Mutating a nanobody against a DUF1508 protein

The target is a DUF1508 domain-containing protein from unclassified Candidatus Gracilibacteria.

Target sequence: MYKFRVSLSESKYYYFVLFSETGKVVLNSALYRTLQAVRKAMVSVKYNSSDDLKFEKIESNEKYFFTLKAGNDQIIGTSENYDSLKEVEEAIEGFKTNVGNSEVEENFSDKGWFCK

Starting nanobody, numbered sequentially along the chain: EVQLLESGGGLVQPGGSLRLSCAASGRTLKFYTMAWFRQAPGKERELVSEIDKFGVLYYADSVKGRFTISRDNSKNTLYLQMNSLKPEDTAVYYCNAVVRESSSVKDYWGQGTLVTVSS

This is the structural model for those sequences.
Amino acid sequence: MYKFRVSLSESKYYYFVLFSETGKVVLNSALYRTLQAVRKAMVSVKYNSSDDLKFEKIESNEKYFFTLKAGNDQIIGTSENYDSLKEVEEAIEGFKTNVGNSEVEENFSDKGWFCK
Amino acid sequence: EVQLLESGGGLVQPGGSLRLSCAASGRTLKFYTMAWFRQAPGKERELVSEIDKFGVLYYADSVKGRFTISRDNSKNTLYLQMNSLKPEDTAVYYCNAVVRESSSVKDYWGQGTLVTVSS
């Protein structure tokens, strides 16, 4: 089962990491100012993962990765780096197959500084 | 590794202006989300303004129309232009830089610069 982990940075940015069943990082989210925004982003990941056009495969500096976009073309998250385009394509397929059956863990404390 | 150094704070009369600077060393600021926070005595640190790596701007309601955040990538420096200053703007102002990493986020902070708005 894939798992989302929601965290809060010291400067009060919410973000998530999506993990595979084996604990590998699948997707690193953008930064969000509110808990509501990051929760909406996780819903958006599930919604947009069924649309091949929302994935962009990228080669940069001999690294291969993908991004996932929302309907407004904003990037929801970015994958880890892989050694080949084939590995990126396999990662996307695994993502699409598994993200619908994922859990959410919120792993943060209110003891740091607050932003809004 | 990133080091942030604020400057430009001081004592100013109500209605006055100040420009804060945050010089960065170690890495270019172009790819970071940068922000100004402030902390008044006895209060929690609060977000004042932010510029993300794409140049999208945010301002807290209390400073909209009076403060302007900007970034000069050639000088690796973040700025906060503060106009029409009020006594409630009195605080230590902190520069913050944030980078998204695999599975984590790294926060970098400056030492702070004091702004006092008083007659």
């Amino acid at each position: 089962m894939y798992k989302f982990r929601v965290s809060l940075s010291e400067s009060k940015y919410y973000y998530f990491v999506l993990f595979s069943e084996t604990g590998k990082v699948v997707l690193n989210s953008a930064l969000y100012r509110t808990l509501q925004a990051v929760r909406k982003a996780m819903v958006s990941v599930k919604y947009n993962s069924s649309d091949d056009l929302k994935f962009e495969k990228i080669e940069s500096n001999e690294k291969y990765f993908f991004t996932l976009k929302a309907g407004n073309d904003q990037i929801i998250g970015t994958s880890e780096n892989y050694d080949s385009l084939k590995e990126v394509e396999e990662a996307i397929e695994g993502f699409k197959t598994n993200v619908g059956n994922s859990e959410v863990e919120e792993n943060f404390s209110d003891k740091g500084w607050f932003c809004k | 590794e990133v080091q942030l150094l604020e400057s430009g704070g001081g004592l100013v009369q109500p209605g006055g202006s100040l420009r804060l600077s945050c010089a960065a060393s170690g890495r270019t600021l172009k790819f970071y989300t940068m922000a100004w926070f402030r902390q008044a005595p006895g209060k929690e640190r609060e977000l004042v303004s932010e510029i993300d790596k794409f140049g999208v701007l945010y301002y807290a309601d209390s400073v909209k129309g009076r403060f302007t955040i900007s970034r000069d990538n050639s000088k690796n420096t973040l700025y906060l232009q503060m106009n029409s200053l009020k006594p409630e703007d009195t605080a230590v102002y902190y520069c913050n830089a944030v980078v998204r990493e695999s599975s984590s986020v790294k926060d970098y902070w400056g030492q702070g610069t004091l702004v006092t708005v008083s007659s």

All structures and binding effects here are inferred by computation, not observed in experiments.

Is the V105Y variant predicted to bind more strongly than the starting design, its parent? No, much more weakly. The binder's V105, in CDR3, rests against S9 and Y15 on the target's strands. With tyrosine there, the complex can no longer be modelled with confidence. The likely reason is that a large ring does not fit where the compact valine sat, and V105 stays.

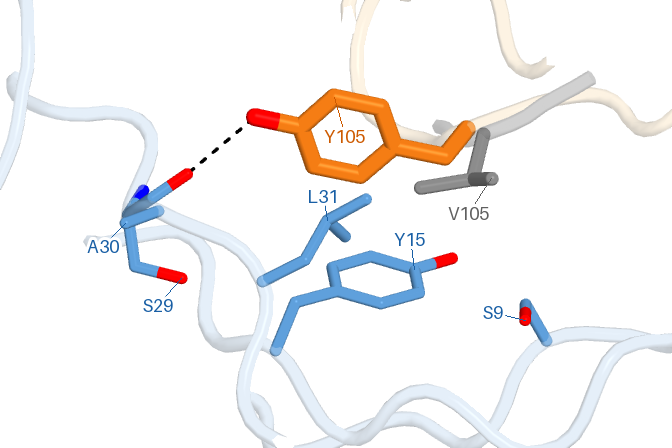
V105Y beside target S9, Y15 and L31, with the old side chain gray, the new one orange and target residues blue. In every panel, a dashed line is a polar contact in that particular model; the discussion ignores those that don't recur across predictions.

Does D107L compromise predicted binding relative to the parent? Yes, severely. The binder's D107, also in CDR3, hydrogen-bonds to target S11 and to the backbone of the E10–S11 loop. Leucine removes a negative charge from beside target E10, but its side chain cannot form hydrogen bonds, and no reliable pose emerges. Those bonds appear to outweigh any repulsion, and the aspartate is kept.

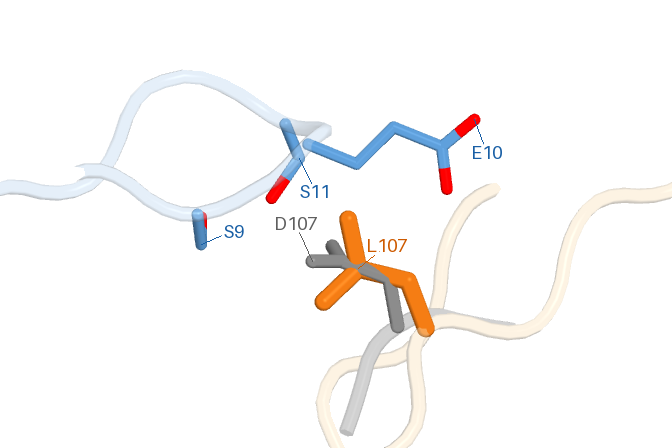
D107L laid onto the parent's pose, with target S9, E10 and S11.

Does T33S/S103H/V105D represent an improvement in modelled binding? No, a large regression. In the parent, T33 in CDR1 leans on target Y13, while S103 in CDR3 touches target V17 and bonds through its backbone to target N28. The variant has no dependable pose and is dropped. Putting a charge against the target's Y15 ring through V105D may be costly, but any of the three mutations could contribute.

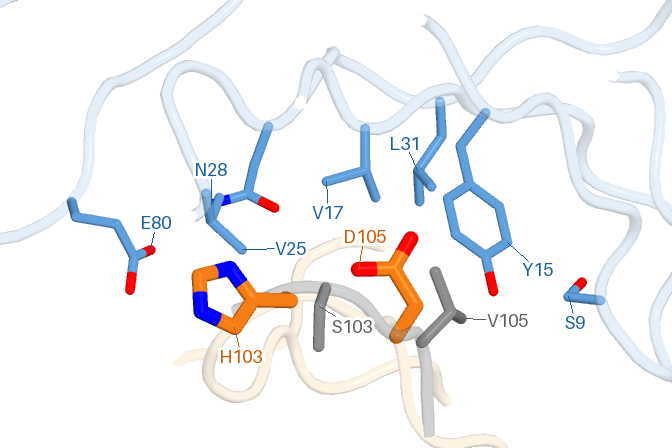
V105D and S103H laid onto the parent's pose, with target S9, Y15, V17 and N28.

Does L57A gain or lose predicted affinity? Neither; affinity is about the same. Position 57 lies in the binder's CDR2, and neither leucine nor alanine makes lasting contact with the target. Shortening this side chain seems to leave the interface alone, and the parent stands.

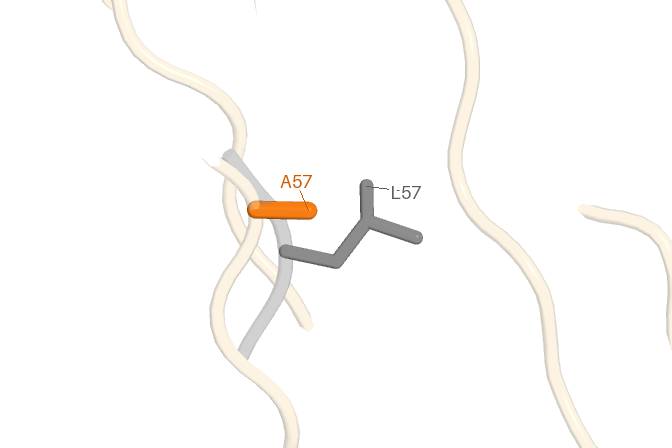
L57A, with no target residue near enough to draw.

Does T33I/F54G hurt the binder's computed binding? No, it helps. The binder's I33 packs against target Y13 as threonine did, and R100 in CDR3 picks up a contact with target L31. Position 54, in CDR2, has no persistent contact before or after. Trading a hydroxyl for more hydrocarbon plausibly suits the Y13 ring, though this step cannot separate the two mutations. The variant becomes the parent.

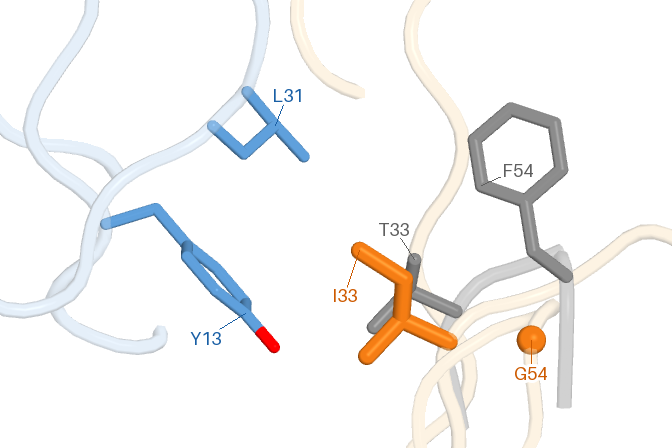
T33I and F54G, with target Y13 and L31.

Is I33M/N96E/V105P expected to be a stronger binder than this new parent? No, far weaker, and it is discarded. The mutations alter the binder's contacts with target Y13 (from I33) and with S9 and Y15 (from V105), along with N96, a CDR3 residue that only grazes target S11. No trustworthy pose remains. Proline may distort CDR3, or the added glutamate may be unwelcome near the acidic target loop.

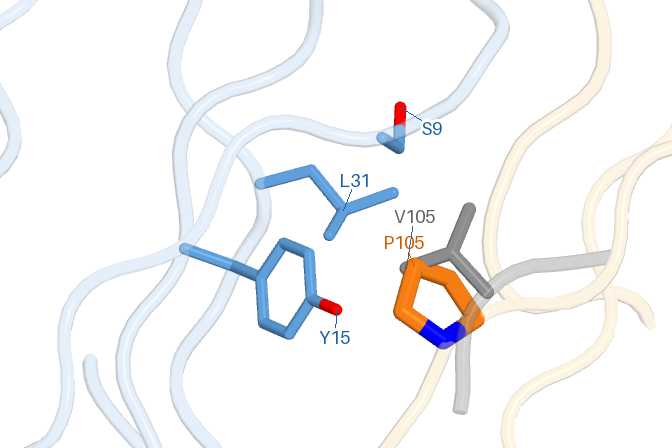
V105P, with target S9, Y15 and L31.

Does Y58I compromise modelled binding? No, it roughly matches the parent. Neither tyrosine nor isoleucine at this CDR2 position keeps hold of the target, so the aromatic ring appears dispensable for binding. With nothing gained, the parent is unchanged.

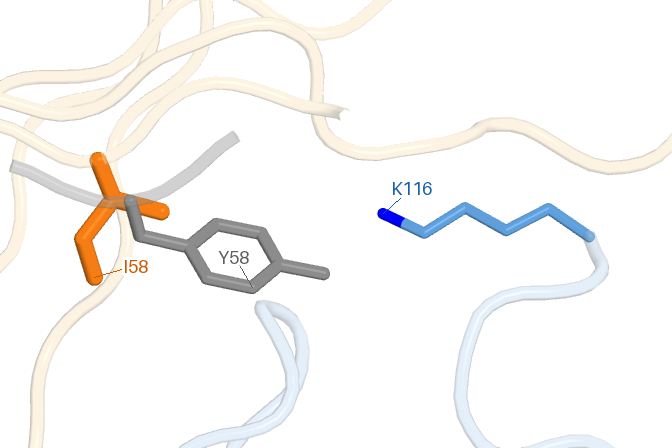
Y58I, with target K116.

Does S102G/S103R/D107F improve predicted binding? No, it is a major regression and is set aside. In CDR3, glycine removes the hydroxyl of S102, a residue that hydrogen-bonds to target E80. Arginine adds bulk where S103 meets target V17, and phenylalanine cannot reproduce the bond from D107 to target S11. The pose becomes uncertain. Since D107L failed on its own, losing the aspartate may be explanation enough.

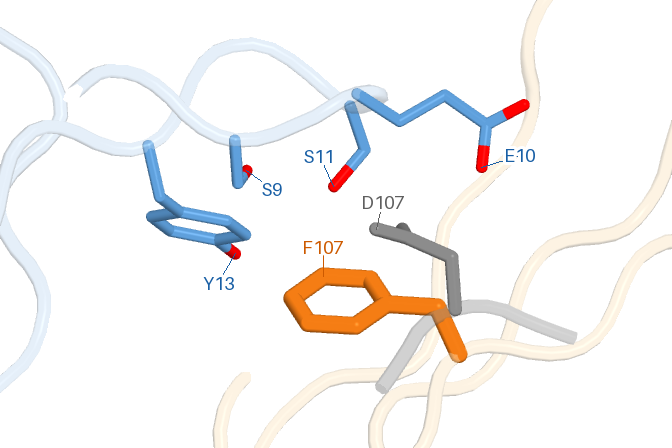
D107F laid onto the parent's pose, with target S9, E10, S11 and Y13.

Does V105A gain or lose affinity in the model? It gains affinity. The binder's A105 gives up valine's contact with target S9, but still packs against target Y15 and now hydrogen-bonds to it through the backbone. Binder R100 and the S103 backbone gain bonds to target N28, and binder V98 gains contact with target L31, while S103 leaves target V17. A smaller side chain seems to let CDR3 settle closer, which also fits the poor result with tyrosine. V105A is carried forward.

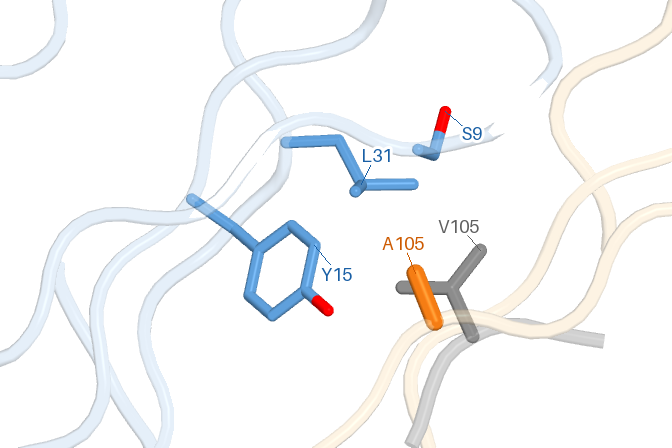
V105A, with target S9, Y15 and L31.

Does K30S/Y58E hurt predicted binding? No, binding is essentially unchanged. Position 30, in CDR1, stays clear of the target. The binder's E58 now reaches target R33 and F114, and binder F37, E46 and L47 come against target W113. The contacts do not explain why this broader interface brings no benefit, and neither mutation is kept.

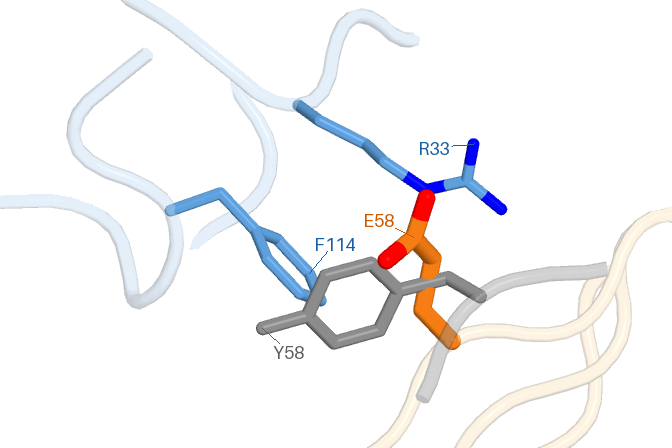
Y58E, with target R33 and F114.

Is N96L/S103W/D107H a stronger binder by prediction? No, a much weaker one, so the parent stays. The parent's D107 hydrogen-bonds to target S9 as well as S11 and the loop backbone, and histidine is probably a poor substitute for its carboxylate. Tryptophan may also crowd the place where the S103 backbone meets target N28, whereas N96 has little contact to lose. Without a credible pose, these explanations remain tentative.

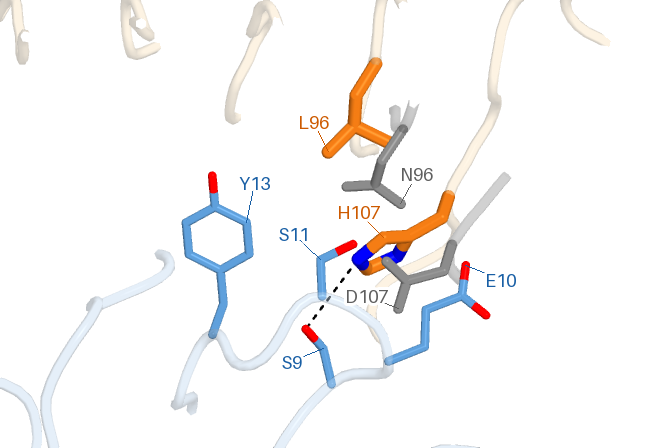
D107H and N96L, with target S9, E10, S11 and Y13.

Does S103G compromise computed binding? No, it is on a par with the parent. The binder's bond from position 103 to target N28 uses the backbone, so it survives removal of the side chain. Framework residue W109 loses its contact with target E10 at no evident cost. Serine appears unnecessary here, but the parent is retained.

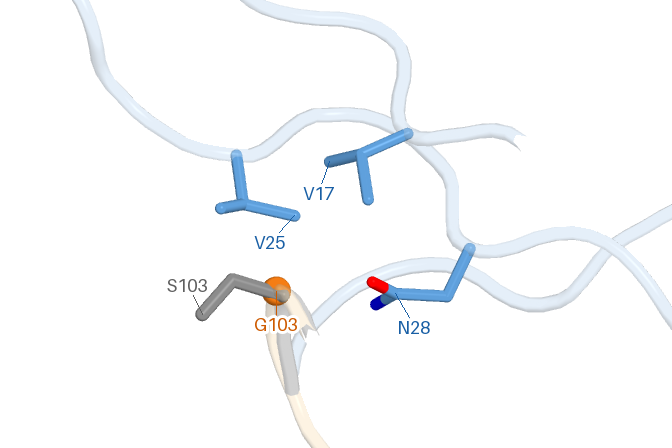
S103G, with target V17, V25 and N28.

Does V98T/S103G represent a predicted improvement? No; binding is neither better nor worse. The binder's V98, in CDR3, packs against target Y13 and L31. Threonine, similar in shape, keeps Y13, loses L31 and adds a hydrogen bond to target S11, while G103 preserves the backbone bond to target N28. The polar gain may simply offset the nonpolar loss, and the variant is not adopted.

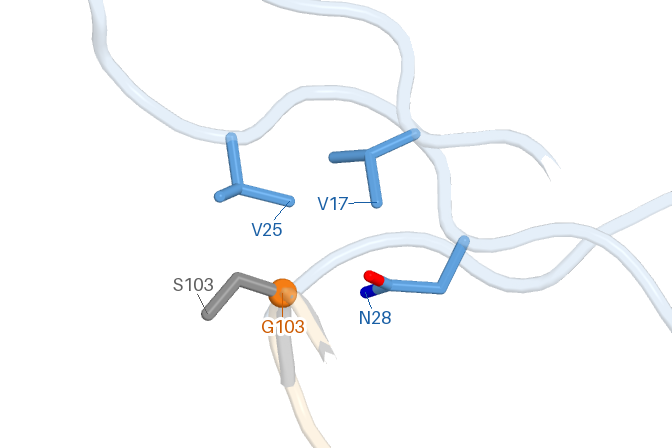
S103G, with target V17, V25 and N28.

Does I33N/N96T/R100E gain or lose modelled affinity? It loses a great deal. The parent's I33 covers target Y13 and L31. Its R100 lies against target Y15, N28 and L31, hydrogen-bonding to N28 and the S29 backbone, and its N96 is peripheral. The variant cannot be placed confidently and is rejected. Asparagine and glutamate are shorter on hydrocarbon than the residues they replace, which probably suits this largely nonpolar patch poorly.

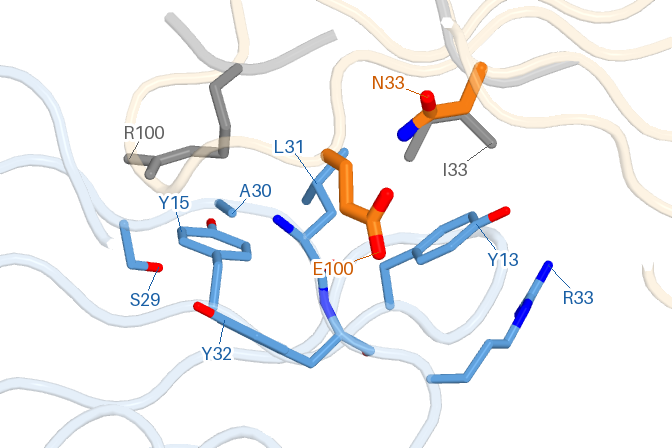
R100E and I33N laid onto the parent's pose, with target Y13, Y15, S29 and L31.

Does E101K hurt expected binding? No, it makes little difference. This CDR3 position only brushes target N28 with either side chain, although binder W109 slips off target E10. Tolerating a charge reversal suggests that position 101 mostly faces solvent. The parent keeps its glutamate.

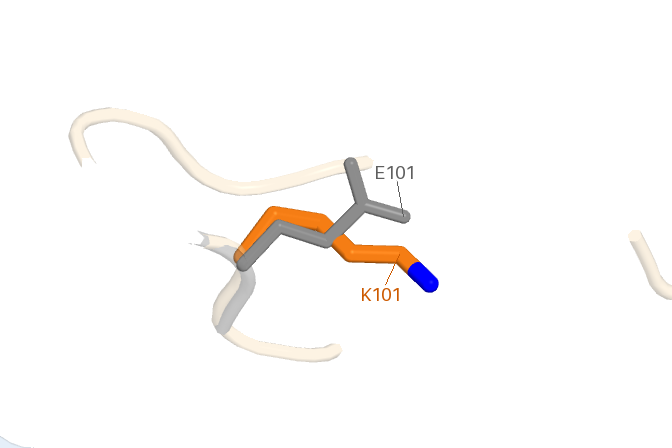
E101K, with no target residue within drawing range.

Is R100Q/E101Q/D107H predicted to outbind the parent? No, it is far weaker and goes no further. Glutamine shortens the binder side chain spanning target Y15, N28 and L31, and histidine replaces the aspartate that grips the target's S9–S11 segment. No convincing pose is found. Given the tolerance of position 101, the other two mutations are the likelier causes.

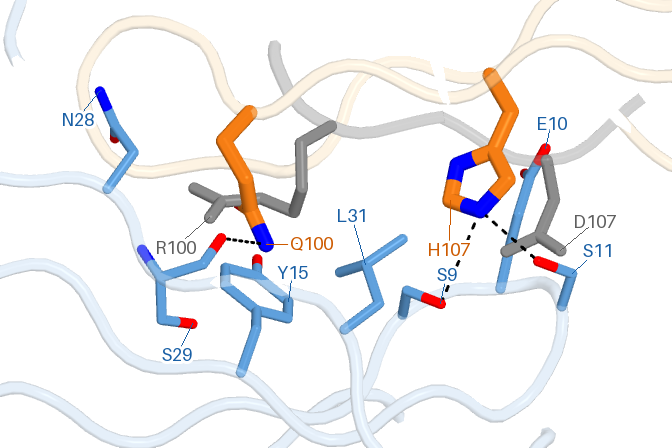
R100Q and D107H, with target S9, E10, S11, Y15, N28 and L31.

Does V56N/V98K/R100M compromise predicted binding? Yes, heavily, and the parent stands. The binder's N56, in CDR2, just reaches target Q74, and K98 still lies against target Y13 and L31. M100 keeps target Y15 and N28 but loses L31 and arginine's hydrogen bonds, while binder D107 loses its bond to the target's E10 backbone. Lysine's charge beside nonpolar residues is a plausible culprit, though it is not tested alone.

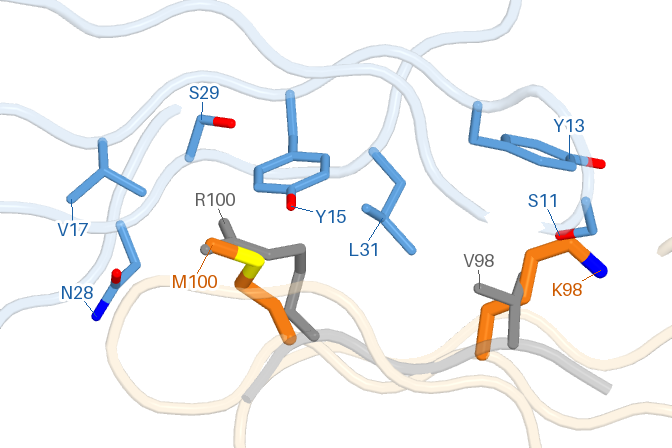
R100M and V98K, with target Y13, Y15, N28 and L31.

Does R100M/S103G/S104G represent an improvement in computed binding? Yes, an improvement, and it replaces the parent. The binder's M100 forgoes arginine's hydrogen bonds but this time packs against target L31 as well as Y15 and N28. G103 keeps its backbone bond to target N28, G104 lightly touches target Y15, V17 and N28, and binder E50 loses its packing against target Y13. S103G alone was neutral, so the gain presumably involves methionine, G104 or the combination. Methionine's presence here also suggests that it was not solely responsible for the previous step's loss.

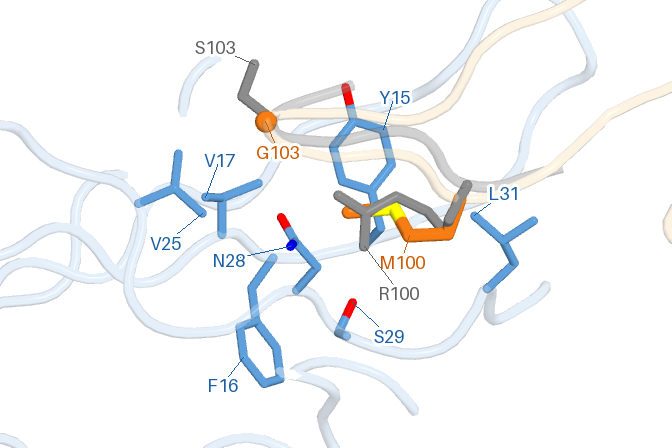
R100M and S103G, with target Y15, V17, N28 and L31.

The best design overall carries T33I/F54G/R100M/S103G/S104G/V105A. It has a confidently modelled interface and is predicted to bind far better than the starting nanobody.

Its sequence: EVQLLESGGGLVQPGGSLRLSCAASGRTLKFYIMAWFRQAPGKERELVSEIDKGGVLYYADSVKGRFTISRDNSKNTLYLQMNSLKPEDTAVYYCNAVVMESGGAKDYWGQGTLVTVSS

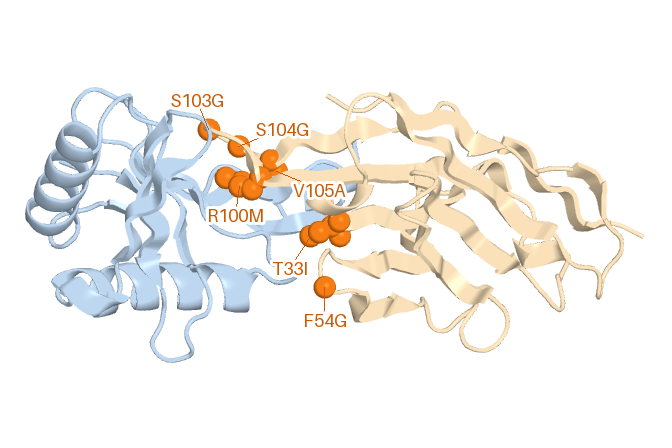
The whole final complex, with the target pale blue, the binder pale orange and side chains that differ from the start as orange spheres.

For this target, the predictions favor an aspartate at binder position 107, hydrogen-bonding to the target's S9–S11 segment, with framework F37 and W109 packed alongside. They favor medium-sized nonpolar side chains over target Y13, Y15 and L31, here I33, V98 and M100, although threonine is tolerated at 98 and arginine is workable at 100. The CDR3 stretch from 103 to 105 does best with small residues: alanine at 105 against target Y15, and glycines before it, with the backbone of 103 bonding to target N28. Binder E50 bonds to target Y13 and forms a salt bridge with target R33, and binder S102 bonds to target E80, but neither is tested by a mutation of its own.

The predictions argue most directly against bulk at binder position 105 and against replacing D107. With less certainty, because the mutations come in groups, they disfavor large residues at 103, aspartate or proline at 105, lysine at 98, asparagine at 33, and glutamate or glutamine at 100. Binder positions 30, 57, 58 and 101 accept the substitutions tried but offer no predicted gain.